# Mutating a minibinder against ribosomal RNA large subunit methyltransferase H

A tyrosine, able both to pack and to hydrogen-bond, stands among leucines and charged residues at this site on ribosomal RNA large subunit methyltransferase H from Myxococcota. Structures and binding outcomes here all come from computation, not experiment.

Target: MRILVLAHGRRADPEVASLFDDYQRRSRTALPFELVFCPTGAQQWAKARAQPGKIVLLDERGESLSSRELAGRIELWRGASVRQLALMIGGADGFDDAERQAADGMLSLSRMTLPHRLAQLVLCEQLYRAGTIISGHPYHHG

Starting binder: MTEEEEKEEKEDHKKFLKKSHKIWRQLLEERKKDFEENGEDTSLVDDFIDFEDKRYKKALKELQ

Predicted structure:
Amino acid sequence: MRILVLAHGRRADPEVASLFDDYQRRSRTALPFELVFCPTGAQQWAKARAQPGKIVLLDERGESLSSRELAGRIELWRGASVRQLALMIGGADGFDDAERQAADGMLSLSRMTLPHRLAQLVLCEQLYRAGTIISGHPYHHG
Amino acid sequence: MTEEEEKEEKEDHKKFLKKSHKIWRQLLEERKKDFEENGEDTSLVDDFIDFEDKRYKKALKELQ
């Protein structure tokens, strides 16, 4: 399953971007993911829809999952042969109602509103952590 | 795996943990400053900073 993190905006400062690269490298074996920066919401959605799969928004109205619950959800999608998981981080204004209705689901990363760079960092860390949990708990489905 | 390869992996992981902690603290402190400047309650950010500090200390101990 391909995991695509679609951020709205521009690439972070070199030091912060270097940490995103570290999470991606360290997660490559257990749970590979890509972080892609899209200048506009329209481009973000076009990228998410370019391949069949699940489109999940990072939105405060979404489900608040523990790291184990997130890992379990990802394992369920892998077992269901989902080809791509697109995780969408919105712009400064978040997502509108049409976008929320168009998505397959919504997740909440924090009870507080997260600035763009912090939201990216939290998601990358949560995917890395989910990968470590999955590696410790072998899949029973093939 | 050789003893030298194990030492190199530990040093690489230690560098990652230190770099990660520095950047996490920087961004969380910036968020805390935003709350303070707006007169907002900082308790959620304070909890997140405490969680990050504890996670970092635990990760360093487990690496030893």

The binder's first helix supplies most contacts, and its second reaches the target's Met112 and Glu125. Each candidate mutates the working design, the best so far, and is compared with it. Mutated residues are always the binder's.

## What follows from isoleucine in place of Asp12, proline in place of Lys19 and arginine in place of Gln26?

Prediction: a large loss, with no reliable pose. Asp12 and Lys19 had formed salt bridges with the target's Arg26 and Asp22. Both charges go, and proline may also disrupt the helix.

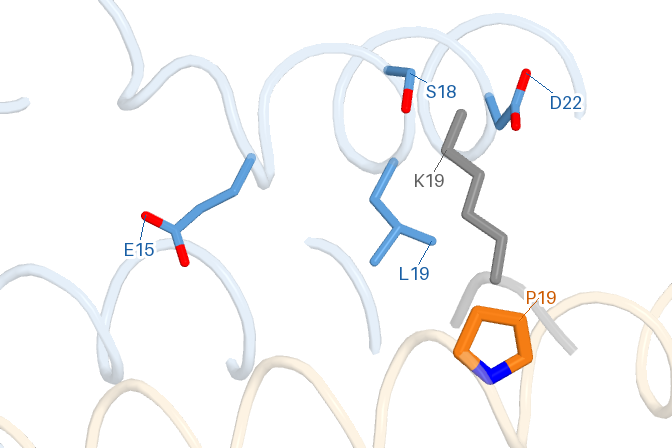
Proline in place of Lys19 near target Ser18 and Asp22, with the old side chain gray, the new orange and the target blue. Dashes in these pictures mark polar contacts in a single prediction; the discussion ignores those that don't recur across predictions.

## What about tyrosine in place of Leu28 and leucine in place of Phe35?

Prediction: computed binding goes down. Tyr28 still meets the target's Leu118, but Leu35 lacks phenylalanine's contact with target Met112. Binder Lys22 also loses its salt bridge to target Glu15.

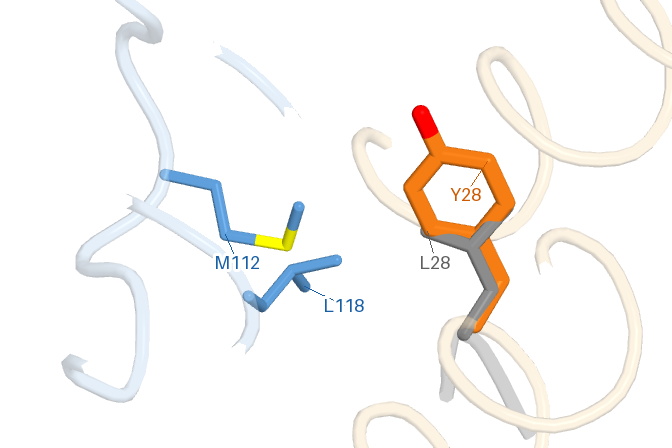
Tyrosine in place of Leu28, with target Met112 and Leu118.

## How do tryptophan in place of Phe16 and tyrosine in place of Leu44 fare?

Prediction: computed binding falls sharply, and placement becomes uncertain. Phe16 had nestled among the target's Leu19, Asp22, Tyr23 and Arg26, and Leu44 against its Arg111 and Met112. Either larger side chain may crowd its site.

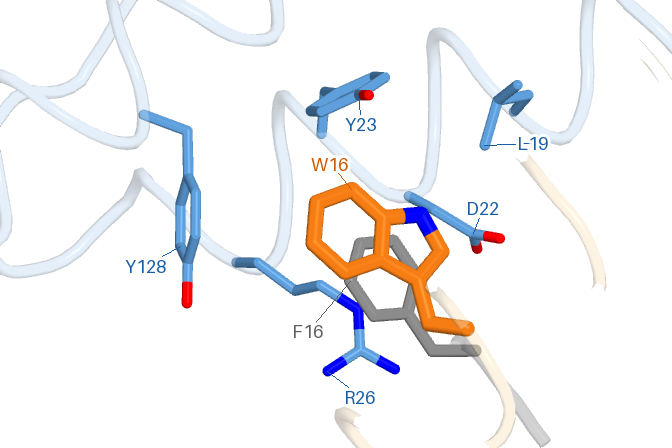
Tryptophan in place of Phe16, with target Leu19, Tyr23 and Arg26.

## What comes of valine in place of Ile23 and arginine in place of Gln26?

Prediction: a gain, giving a new working design. Valine keeps isoleucine's contacts with the target's Glu15, Val16 and Leu19. Where glutamine only grazed Glu15, arginine forms salt bridges with both it and target Asp13. These plausibly outweigh the nearby positive charge of target Arg117, though neither mutation is tested alone.

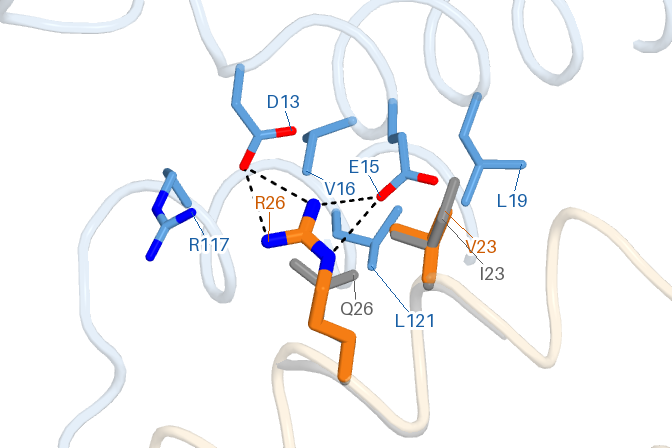
Valine in place of Ile23 and arginine in place of Gln26, with target Asp13, Glu15 and Val16.

## What happens with aspartate in place of Phe16 and tyrosine in place of Lys19?

Prediction: a heavy loss, without a dependable pose. Aspartate trades a well-packed ring for a negative charge near the target's Asp22, while tyrosine removes the positive charge that paired with it.

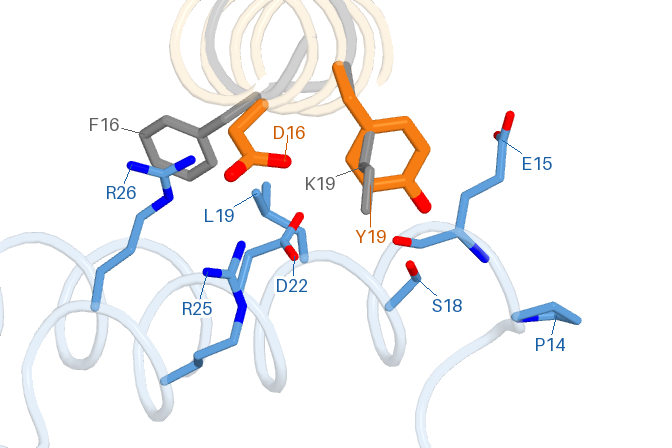
Aspartate in place of Phe16 and tyrosine in place of Lys19, laid onto the earlier pose near target Leu19 and Asp22.

## What about alanine in place of Lys19 and isoleucine in place of Val23?

Prediction: computed binding drops steeply, and no clear pose emerges. The starting binder accommodated isoleucine, so suspicion falls on alanine, which cannot replace lysine's bonds to the target's Ser18 and Asp22.

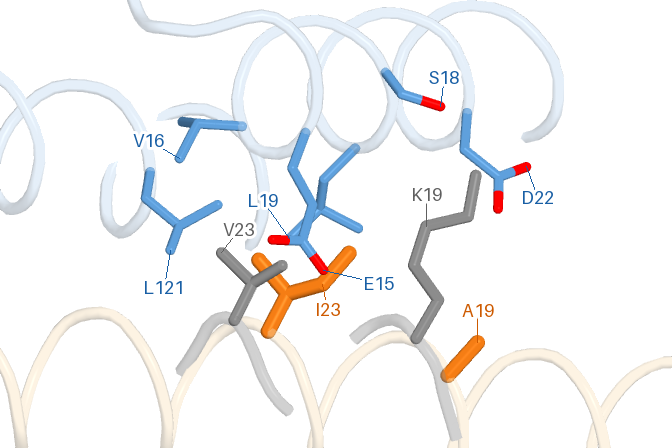
Alanine in place of Lys19 and isoleucine in place of Val23, with target Val16, Ser18 and Asp22.

## How do leucine in place of Phe16 and lysine in place of Phe35 fare?

Prediction: a large loss, with the pose unresolved. Leucine may underfill the space beside the target's Tyr23, and charged lysine may poorly replace a ring against its Met112.

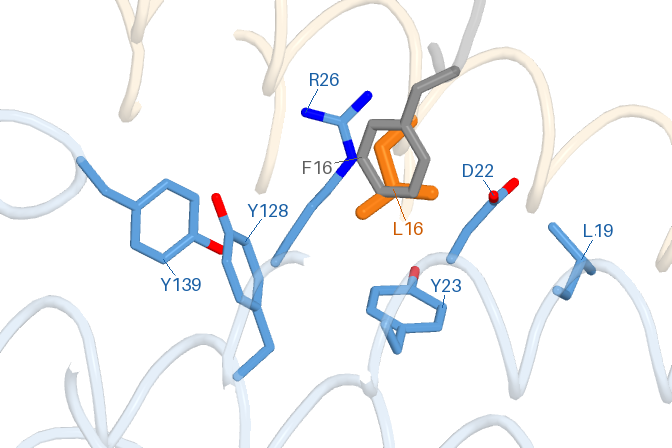
Leucine in place of Phe16, with target Leu19, Tyr23 and Arg26.

## What follows from valine in place of Ser20 and glutamate in place of Val23?

Prediction: computed binding goes far down, leaving no trustworthy pose. Valine lacks the hydroxyl that bonded to the target's Tyr23. Glutamate brings charge to the target's nonpolar Val16 and Leu19, and may repel its Glu15.

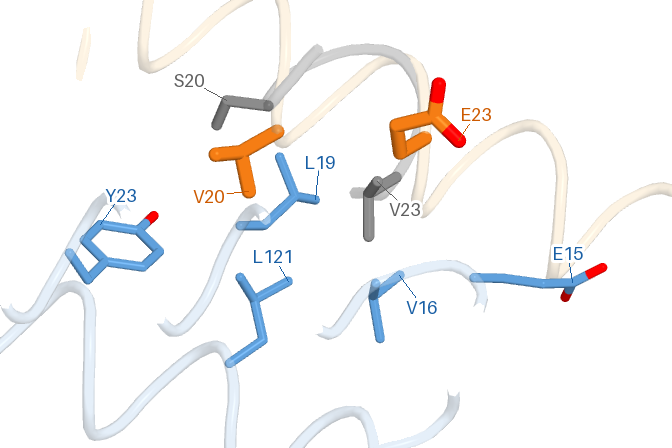
Valine in place of Ser20 and glutamate in place of Val23, with target Glu15, Leu19 and Tyr23.

## What comes of serine in place of Leu44 and tyrosine in place of Phe48?

Prediction: a loss. Leucine lay against the target's Arg111 and Met112, whereas serine only brushes Met112. Tyr48 keeps target Met112 but loses Val122. Both mutations add polarity where nonpolar packing seems preferred.

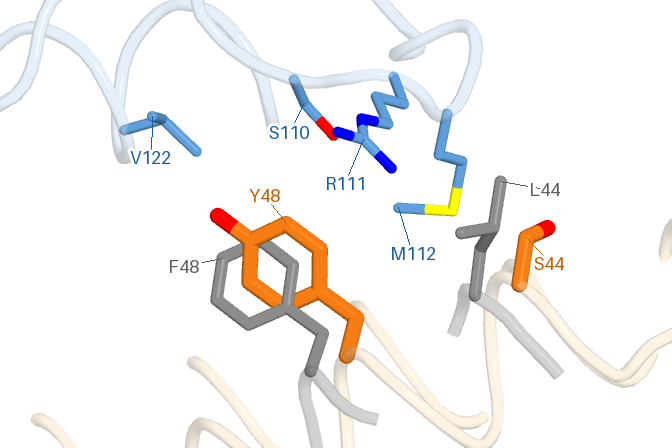
Serine in place of Leu44 and tyrosine in place of Phe48, with target Arg111, Met112 and Val122.

## What happens with tyrosine in place of Asp12 and arginine in place of Lys19?

Prediction: a steep fall in computed binding. Arginine preserves lysine's bonds to the target's Ser18 and Asp22. Tyrosine hydrogen-bonds to target Arg25 and rests on target Arg26, but forfeits aspartate's salt bridge, a possible cause.

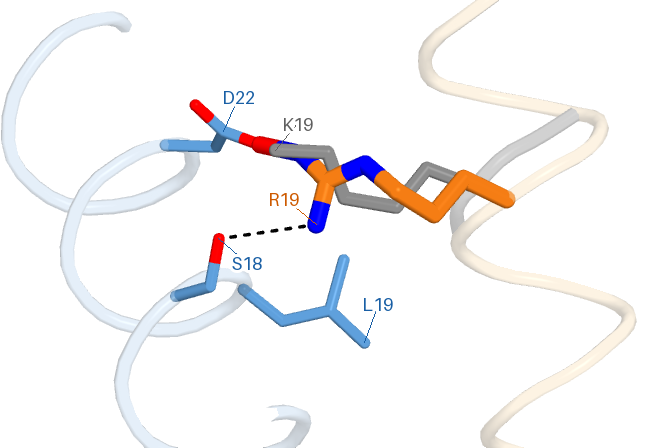
Arginine in place of Lys19, with target Ser18, Leu19 and Asp22.

## What about histidine in place of Trp24 and asparagine in place of Glu62?

Prediction: computed binding goes up, and this candidate becomes the working design. The smaller histidine keeps tryptophan's hydrogen bond to the target's Tyr23, while giving up its Leu118 and Val122. Glu62 had no lasting contact, but asparagine hydrogen-bonds to the backbone of target Pro138, Tyr139 and His141. Engaging this tail may explain the gain, though the mutations arrive together.

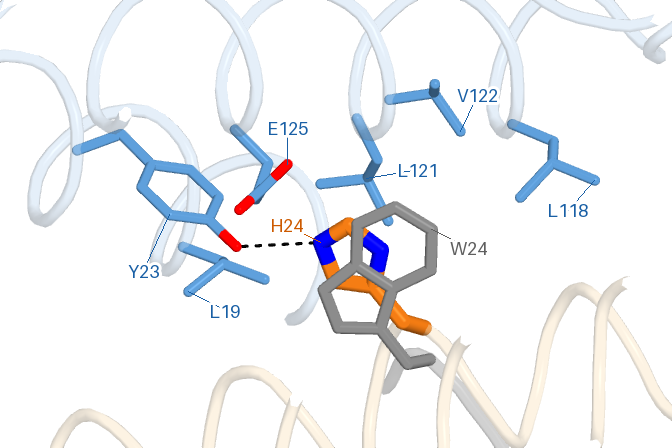
Histidine in place of Trp24, with target Tyr23, Leu121 and Glu125.

## How do arginine in place of Lys19, tyrosine in place of Arg26 and threonine in place of Arg31 fare?

Prediction: a large loss. Arg19 again keeps lysine's polar bonds, but tyrosine surrenders the salt bridges to the target's Asp13 and Glu15. Threonine retains target Pro115 while losing Met112 and the hydrogen bond to Thr113's backbone. Binder His24 also loses its bond to target Tyr23.

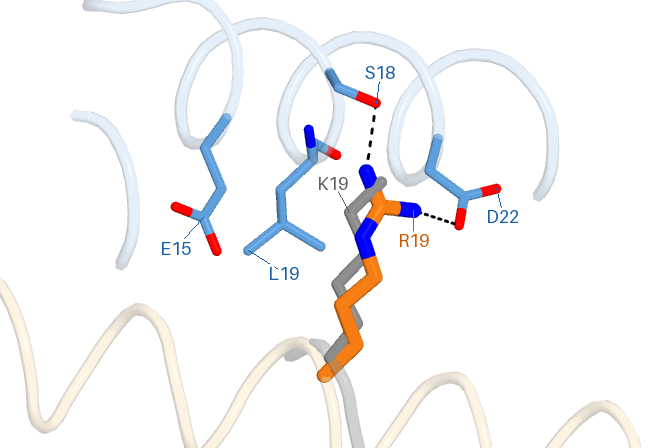
Arginine in place of Lys19, with target Glu15, Ser18 and Asp22.

## What follows from alanine in place of Ser20 and histidine in place of Arg31?

Prediction: essentially no change, so the working design stands. Alanine still touches the target's Leu19 but cannot hydrogen-bond to its Tyr23. Histidine preserves arginine's contacts and adds target Leu118. Both mutations may be tolerated, or their effects may cancel.

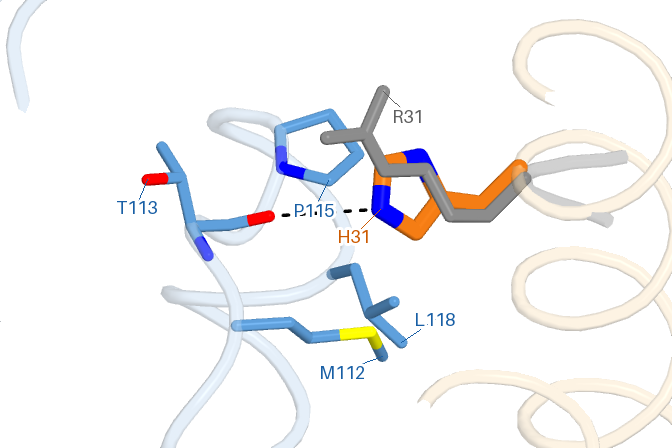
Histidine in place of Arg31, with target Met112, Thr113, Pro115 and Leu118.

## What comes of methionine in place of His13, histidine in place of Arg31 and leucine in place of Phe35?

Prediction: a gain, and all three mutations join the working design. His13 hardly reached the target, while flexible, nonpolar methionine settles against its His137 and Tyr139. His31 covers target Met112 and Pro115 without arginine's backbone bond, and Leu35 gives up only a glancing contact. Methionine is the likeliest contributor, but is not isolated.

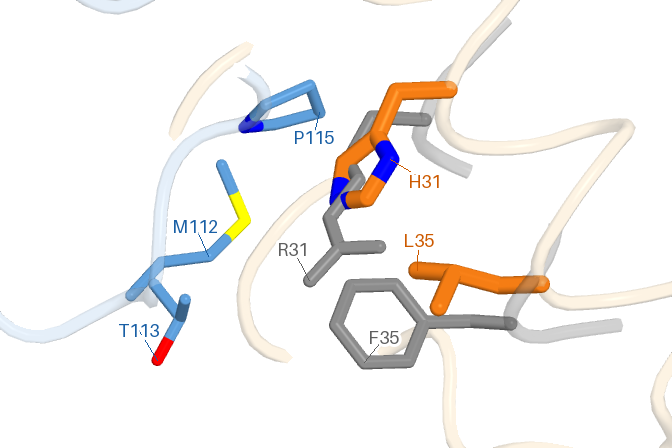
Histidine in place of Arg31 and leucine in place of Phe35, with target Met112, Thr113 and Pro115.

## What happens with asparagine in place of Asp12 and isoleucine in place of Phe48?

Prediction: computed binding goes down sharply. Neutral asparagine exchanges the salt bridge to the target's Arg26 for a backbone hydrogen bond. Isoleucine keeps target Met112 but misses Leu114, and binder Met13 loses both its partners.

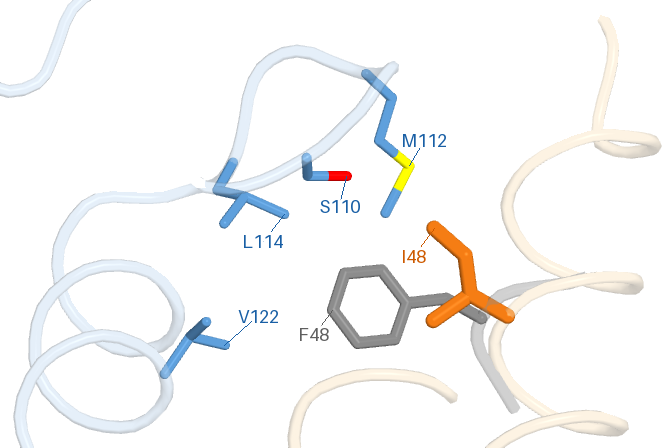
Isoleucine in place of Phe48, with target Met112 and Leu114.

## What about tyrosine in place of Leu28 and alanine in place of Phe51?

Prediction: a loss. Tyrosine touches the target's Leu118 as leucine did, and position 51 has no lasting target contact either way, so local contacts explain little. Elsewhere, binder Arg55 loses its hydrogen bond to target Tyr139, perhaps through altered helix packing.

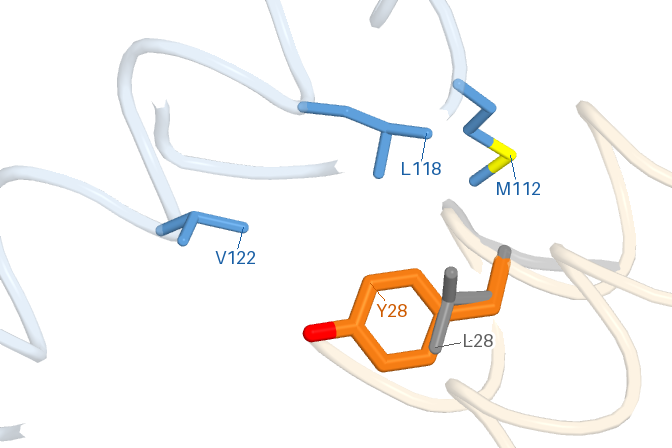
Tyrosine in place of Leu28, with target Met112, Leu118 and Val122.

## The resulting design

The best design carries Met13, Val23, His24, Arg26, His31, Leu35 and Asn62. Its predicted binding is far above the starting binder's, and its interface is confidently modelled.

Final binder: MTEEEEKEEKEDMKKFLKKSHKVHRRLLEEHKKDLEENGEDTSLVDDFIDFEDKRYKKALKNLQ

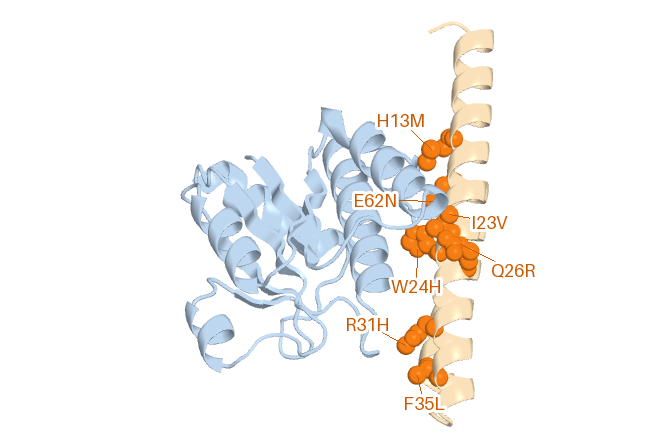
The final complex, with the target pale blue, the binder pale orange and side chains differing from the start as orange spheres.

## What does this target want from a binder?

The predictions favor complementary charges: binder Asp12 against target Arg26, Lys19 against target Asp22, and Arg26 against target Asp13 and Glu15.

They also favor close packing, with binder Phe16 beside target Tyr23, a compact nonpolar residue at binder position 23, and binder Leu27 and Leu28 on target Leu118. Around target Met112, the binder's Leu44 and Phe48 appear well suited. Binder His24 hydrogen-bonds to target Tyr23, while Met13 and Asn62 engage the target's tail through packing and backbone hydrogen bonds.

The predictions discourage replacing binder Asp12, Phe16, Lys19 or Phe48, and putting glutamate at position 23 or tyrosine at 28. Because every candidate combines mutations, these preferences for individual positions remain inferences.